# Mutating a minibinder against a Nocardia SH3 domain-containing protein

The target is an SH3 domain-containing protein from Nocardia.

Target sequence: MARSPWTRWPAGTAALAVVGLTCAAAAGGAGAEPATDPHQFSDRTAEFVPLGDQNALAARDAGRHLVLSPHATRRSIVCRGDGAAVPFYDCAQEDGLGWAPLHRTDTPVGEVWIYFP

Starting binder: MLRLTITAADGASVTLEQPDGRGALAFNGARYDEEDFEVEEEYDADGNLQRILRDPETGELFVLPANADVARDPEGRVVEMRANGVTVRIERQ

Structure prediction before any mutation:
């Protein structure tokens, strides 16, 4: 429960903040985000591109992930999975109320993570 | 009921539906048309230009891709966005 990003009930004491901090602290080493535990949420915002961006489809072809959201990528996106050996399987985006689940959807332009709370 | 349809350039599409809720408010630009927003244009980390509409009352962001064609209904609500040959249609029942 505290490990779930689906903490849109009670305000932002959410495990999501703890998950992000915990992942950074739990890495133990100095470095980038500690994404080696695919079952912990980690910040993956840089790996997403908004569907409406000019280069979105080229970025998808290069391995980036598509998001359809009113916030684009200007609000943090966290995911479980590492986006490689373990594909992302739970993602959420921060909004004004906490963390909203993103819906993984197969579309004609590929897999799109949709803000649809 | 909110309905969201994503259509590719070749006409293939997928449709999602759910009851109206916070998602409908987040995608509904009619209440926050550009005259009522603090509007900025900024590049994102990938160098793509975005139009950022900030609700002055809540601080919430509504980001439109600068290269998207946006259609609105008579009440000013966003009903369609088109970019990169992809059409995202937003319908409210």

Every structure and binding outcome described here comes from computational prediction, not from measurement.

## R22P

What happens when proline replaces Arg22 in the binder's first helix?

Prediction: The mutant ranks about the same as its parent, the starting design. Arg22 forms a salt bridge with target Asp95, whereas proline only grazes target Pro117. The salt bridge appears dispensable, but removing it brings no benefit, so the parent stays.

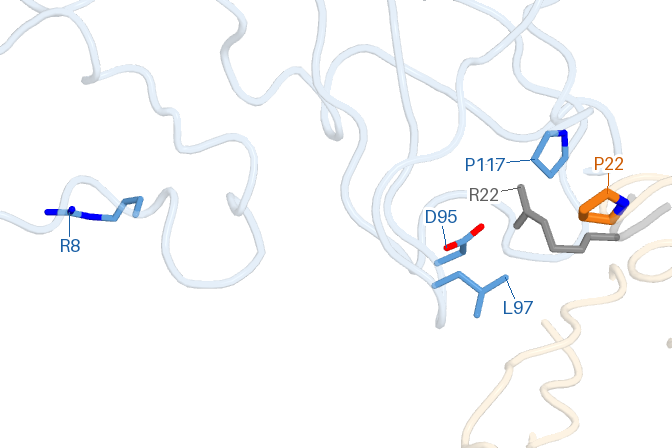
R22P, with the old side chain in gray, the new one in orange, and target Arg8, Asp95, Leu97 and Pro117 in blue. Dashes in these pictures mark polar contacts in a single prediction; the text goes by what most predictions agree on, which may be fewer bonds.

## V70I + T87I

Do isoleucines in place of Val70 and Thr87, on binder strands 6 and 8, make a difference?

Prediction: The ranking hardly moves, and neither mutation is kept. Neither position has a consistent contact with the target before or after, which may explain the tolerance. Elsewhere, binder Asn84 picks up target Leu57, while binder Val88 lets go of target Leu68.

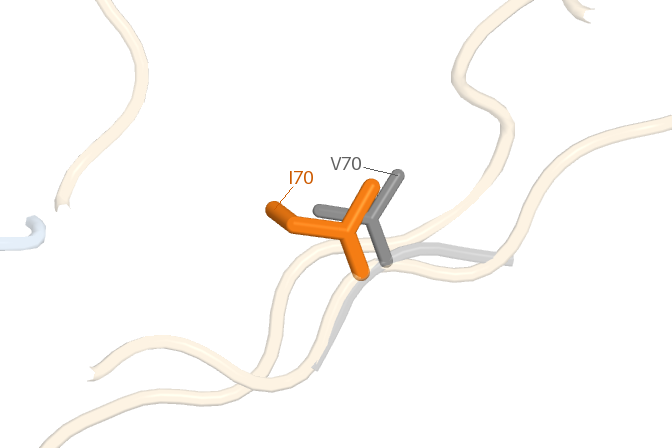
V70I, with no target residue near enough to draw.

## Y43Q + N84W

How does the binder fare with glutamine for Tyr43 on strand 3 and tryptophan for the loop residue Asn84?

Prediction: It comes out roughly level with the parent, which is retained. Position 43 hydrogen-bonds to target Arg74 through its backbone, and glutamine preserves that bond. Asn84 bonds to the backbone of target Leu51 and Asp53 and rests against Gln54. Tryptophan bonds to the backbone of target Gly52 instead and lies against Asp53 and Gln54, apparently an even trade.

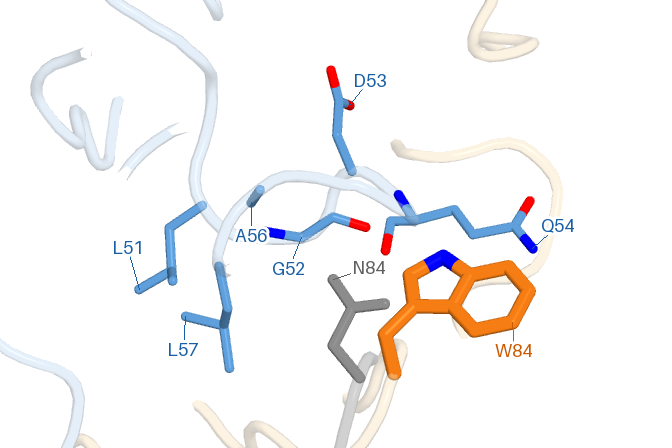
N84W beside target Leu51, Gly52, Asp53 and Gln54.

## I6K

What does lysine do in place of Ile6 on the binder's first strand?

Prediction: This mutant is expected to be a far weaker binder and is dropped. Ile6 sits against target Leu68, but with lysine there is no reliable bound arrangement. The likely cost is moving a charged group out of water and into a hydrophobic patch.

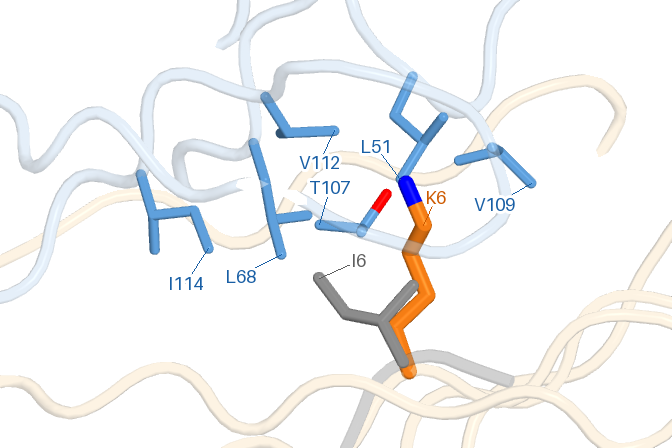
I6K overlaid on the parent's pose, near target Leu51, Leu68, Thr107 and Val109.

## Q50Y

Can tyrosine stand in for Gln50 on binder strand 4?

Prediction: The mutant ranks far worse, so glutamine stays. Gln50 hydrogen-bonds to target Asp53 and Arg74. A rigid aromatic ring may not fit where a flexible amide reaches these charged partners, although the mutant's placement is too uncertain to confirm that.

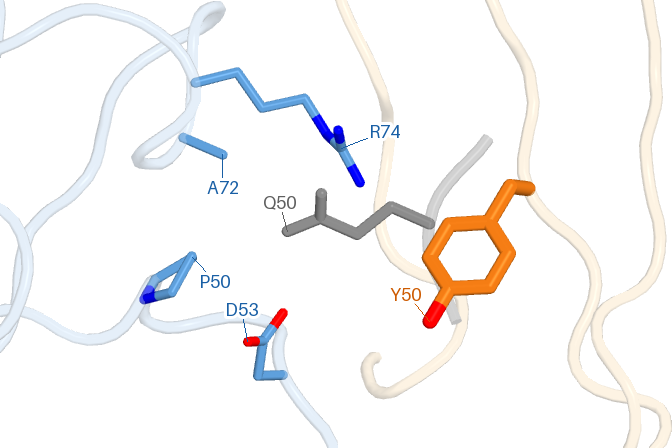
Q50Y overlaid on the parent's pose, with target Pro50, Asp53, Ala72 and Arg74.

## G23I

What follows from changing Gly23, in the binder's first helix, to isoleucine?

Prediction: Weaker binding is expected, and the parent stands. Glycine just brushes target Pro117, and isoleucine finds no lasting partner. Farther away, binder Gln50 loses its hydrogen bond to target Arg74, and binder Leu61 exchanges packing against target Arg75 for a backbone hydrogen bond to His71. The effect may be indirect, since the local contacts do not explain it.

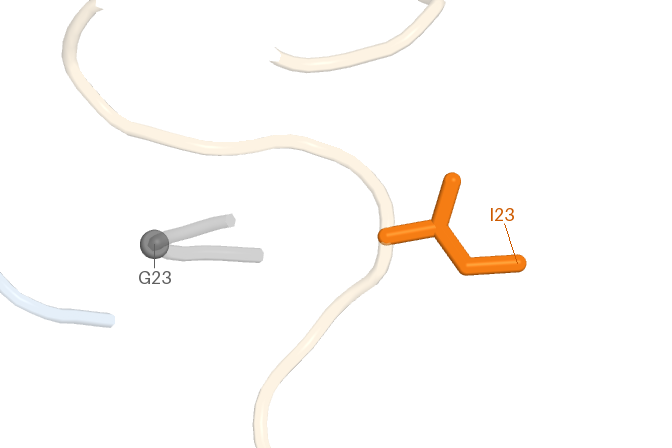
G23I, with the parent overlaid on the mutant's pose and no target residue in drawing range.

## L61F + N84V

What about phenylalanine for Leu61 on binder strand 5, together with valine for Asn84 in the loop?

Prediction: The pair ranks better and becomes the new parent. Leu61 touches only target Arg75, while phenylalanine spreads across His71, Arg74 and Arg75. Aromatic rings generally pair well with the flat groups of histidine and arginine.

Val84 gives up asparagine's bonds to the backbone of target Leu51 and Asp53, but stays against Gln54 and bonds to it through its own backbone. The backbone of binder Arg82 also bonds to Gln54, and binder Ile6 and Pro19 gain contact with target Leu51 and Phe116, respectively. This mutant alone cannot divide the credit between the two mutations.

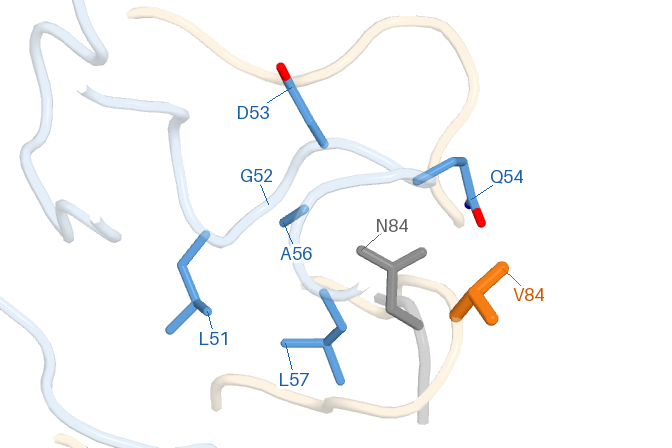
N84V beside target Leu51, Asp53, Gln54 and Leu57.

## V86E

How does glutamate do in place of Val86 on binder strand 8?

Prediction: It ranks far below the new parent and is discarded. Val86 nestles against target Leu51, Leu57 and Val109, while the mutant has no dependable binding position. Those hydrocarbon side chains offer nothing to compensate a buried carboxylate, which probably accounts for the loss.

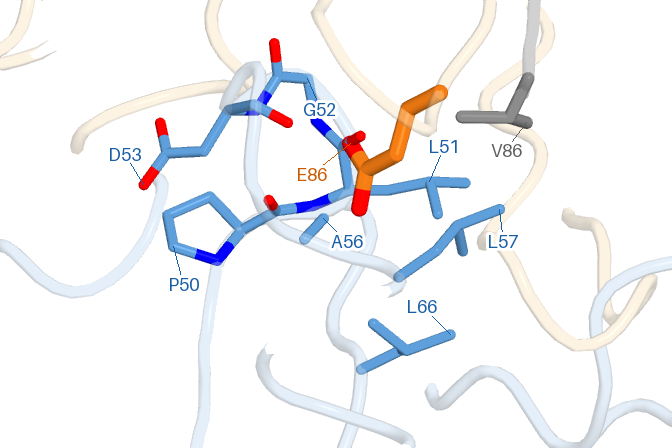
V86E overlaid on the parent's pose, near target Leu51, Asp53, Leu57 and Leu66.

## P65D

What if Pro65 on binder strand 5 becomes aspartate?

Prediction: A much weaker binder is expected, so proline remains. Pro65 lies against target Gly52, and the mutant cannot be placed with confidence. Aspartate removes the ring's backbone restraint and brings a negative charge near target Asp53. Either change could be responsible.

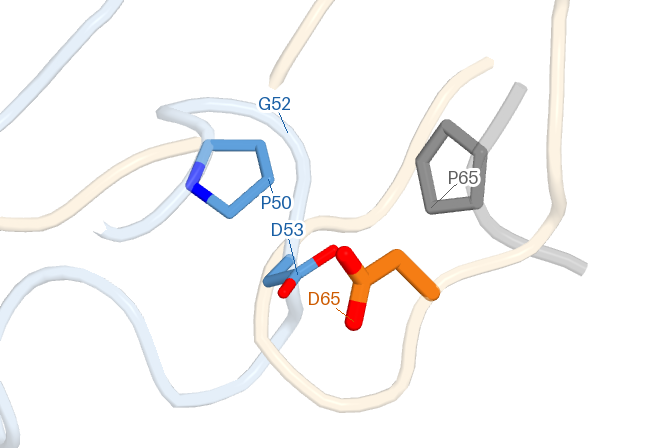
P65D overlaid on the parent's pose, with target Pro50, Gly52 and Asp53.

## D69Y

Does swapping the binder's loop residue Asp69 for tyrosine matter?

Prediction: The ranking is essentially unchanged, and the parent is kept. Both side chains merely skim target Gln54, suggesting that the ring finds little to grip. Binder Ile6 and Val88 lose contact with target Leu68 at no evident cost.

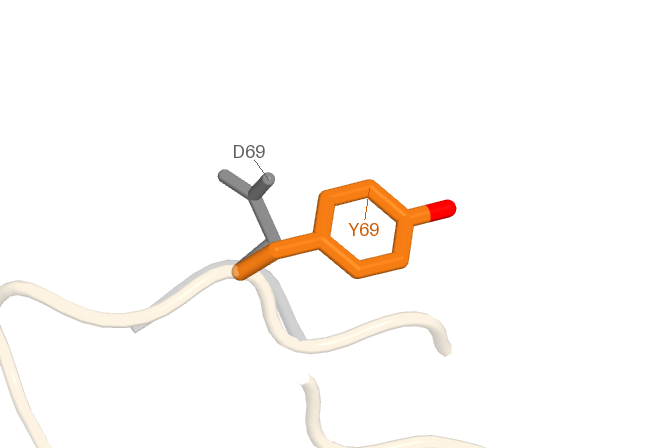
D69Y, with no target residue close enough to appear.

## I6Y + D44S

What comes of pairing tyrosine for Ile6 on binder strand 1 with serine for Asp44 on strand 3?

Prediction: The mutant ranks far worse, and neither mutation carries forward. In the parent, Ile6 fits against target Leu51, Leu68 and Thr107, while Asp44 sits near the similarly charged target Asp53. Serine should ease that repulsion, so the bulky, hydroxyl-bearing tyrosine is the likelier culprit. With two mutations and no trustworthy model of the complex, that remains an inference.

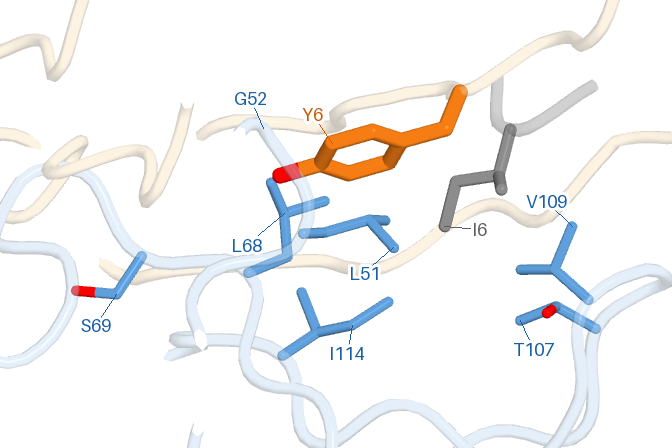
I6Y overlaid on the parent's pose, among target Leu51, Leu68, Thr107 and Ile114.

## I6S + F62M

How about serine for Ile6 on binder strand 1, combined with methionine for Phe62 on strand 5?

Prediction: Binding is expected to be far weaker, leaving the parent in place. Serine loses isoleucine's hold on target Leu51, Leu68 and Thr107, and methionine scarcely reaches target Pro70, where Phe62 rests. Binder Val14, Leu16 and Pro19 also lose their respective contacts with target Pro108, Thr105 and Phe116, though Leu16 gains Phe116. Serine is probably too small and polar for this patch, but F62M may share the blame.

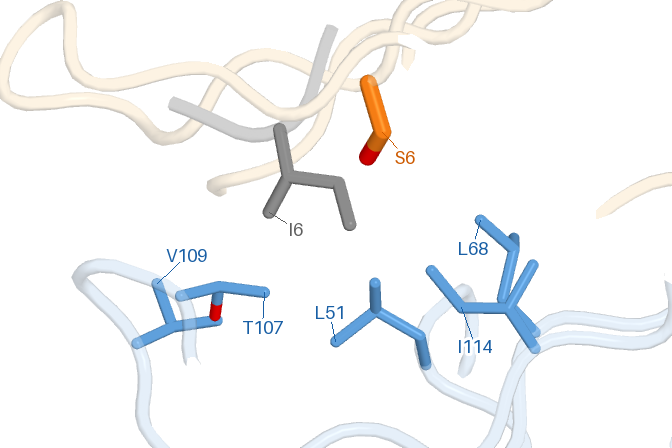
I6S facing target Leu51, Leu68, Thr107, Val109 and Ile114.

## F61L + A83L

What happens with leucine at both Phe61 on binder strand 5 and Ala83 on strand 7?

Prediction: This combination ranks worse and is set aside. The ring's packing across target His71, Arg74 and Arg75 gives way to a backbone hydrogen bond to His71. Position 83 shifts from target Gln54 to Leu51 and Gly52, and binder Tyr43 loses its backbone bond to target Arg74. The result fits a useful role for Phe61, although the added bulk at 83 could also matter.

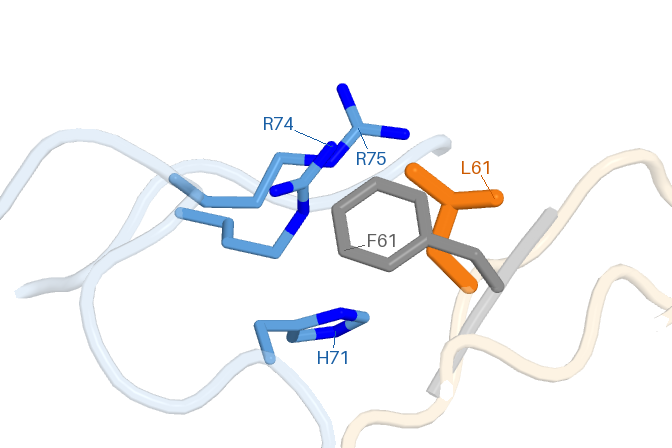
F61L next to target His71, Arg74 and Arg75.

## G21S

What does serine do in place of Gly21, in the loop before the binder's first helix?

Prediction: The mutant is expected to be a stronger binder and takes over as parent. Glycine has no regular target contact, and serine only brushes target Pro117. Elsewhere, binder Asp69 now hydrogen-bonds to target Gln54 and leans against it, while binder Arg22 leaves Pro117. Binder Val84 loses a hydrogen bond to Gln54 but remains linked to it backbone to backbone. Serine may restrain the loop, though the contacts alone do not explain the gain.

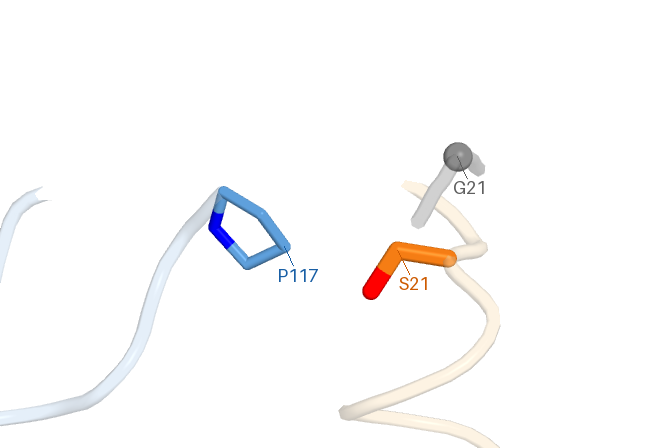
G21S near target Pro117.

## V84N

What if the binder's loop residue Val84 returns to asparagine?

Prediction: The reversal ranks far worse, so valine stays. Asparagine again bonds to the backbone of target Leu51 and Asp53 and touches Gln54, but the backbone pairing with Gln54 disappears. Binder Asp69 also loses its hydrogen bond to Gln54, and binder Ile6 and Val63 part from target Leu51 and Arg74, respectively.

This single mutation shows that Val84 matters in the current parent. Its compact, branched shape may favor a loop conformation that suits the target. Hydrophobicity alone seems insufficient, since tryptophan brings no gain in the earlier Y43Q + N84W mutant.

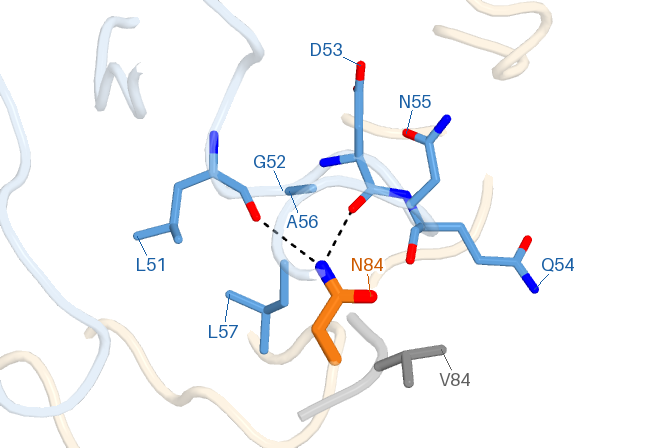
V84N beside target Leu51, Gly52, Asp53 and Gln54.

## F61L + F62D

How does the binder respond when Phe61 and Phe62, neighbors on strand 5, become leucine and aspartate?

Prediction: Much weaker binding is expected, and the parent is retained. Phe61 covers target His71, Arg74 and Arg75, and Phe62 lightly touches Pro70 and His71. Neither replacement holds a contact. The binder shifts on the target, and target Arg74 loses its salt bridge with binder Glu42 and its bond to the backbone of binder Tyr43. Lost aromatic packing and the new charge may both contribute.

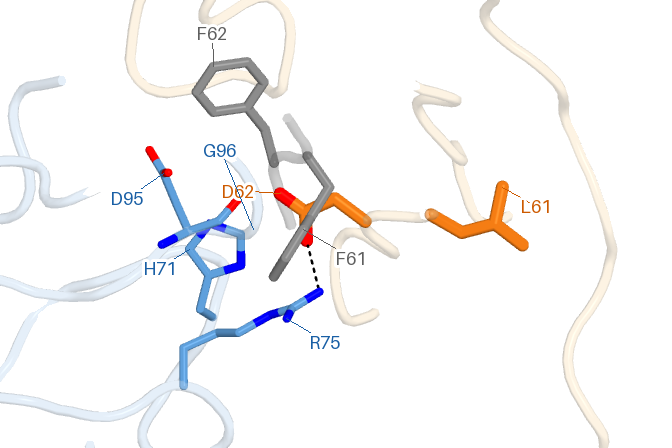
F61L + F62D, with the parent overlaid on the mutant's pose, near target His71, Arg75, Asp95 and Gly96.

## The final design: G21S + L61F + N84V

The best design carries G21S + L61F + N84V. It ranks far better than the starting binder, and its interface is predicted with confidence.

Final binder: MLRLTITAADGASVTLEQPDSRGALAFNGARYDEEDFEVEEEYDADGNLQRILRDPETGEFFVLPANADVARDPEGRVVEMRAVGVTVRIERQ

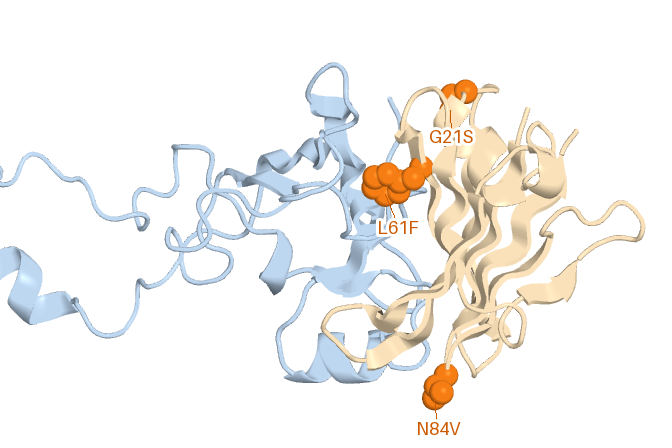
The final complex, with the target in pale blue, the binder in pale orange and the side chains changed by G21S + L61F + N84V as orange spheres.

## What this target wants from a binder

The predictions favor branched, nonpolar side chains against the target's hydrophobic surface around Leu51. Binder Ile6 covers target Leu51 and Thr107, and binder Val86 covers Leu51, Leu57 and Val109. Lysine at 6 and glutamate at 86 are each strongly disfavored. Serine and tyrosine at 6 also look poor, though they appear only in double mutants.

Along target Gly52 to Gln54, shape and backbone hydrogen bonding seem important. The models prefer proline to aspartate at binder position 65, and valine to asparagine at 84.

Around target His71, Arg74 and Arg75, the favored arrangement combines an aromatic ring with polar partners: binder Phe61 supplies packing, Gln50 hydrogen bonding, and Glu42 and Glu60 salt bridges. Avoiding tyrosine at 50 is directly supported, whereas the case for Phe61 rests on paired mutations and the glutamates are untested.

At the edge of the interface, the predictions favor serine over glycine at binder position 21 and glycine over isoleucine at 23, while the substitutions tried at 22, 69, 70 and 87 make little difference.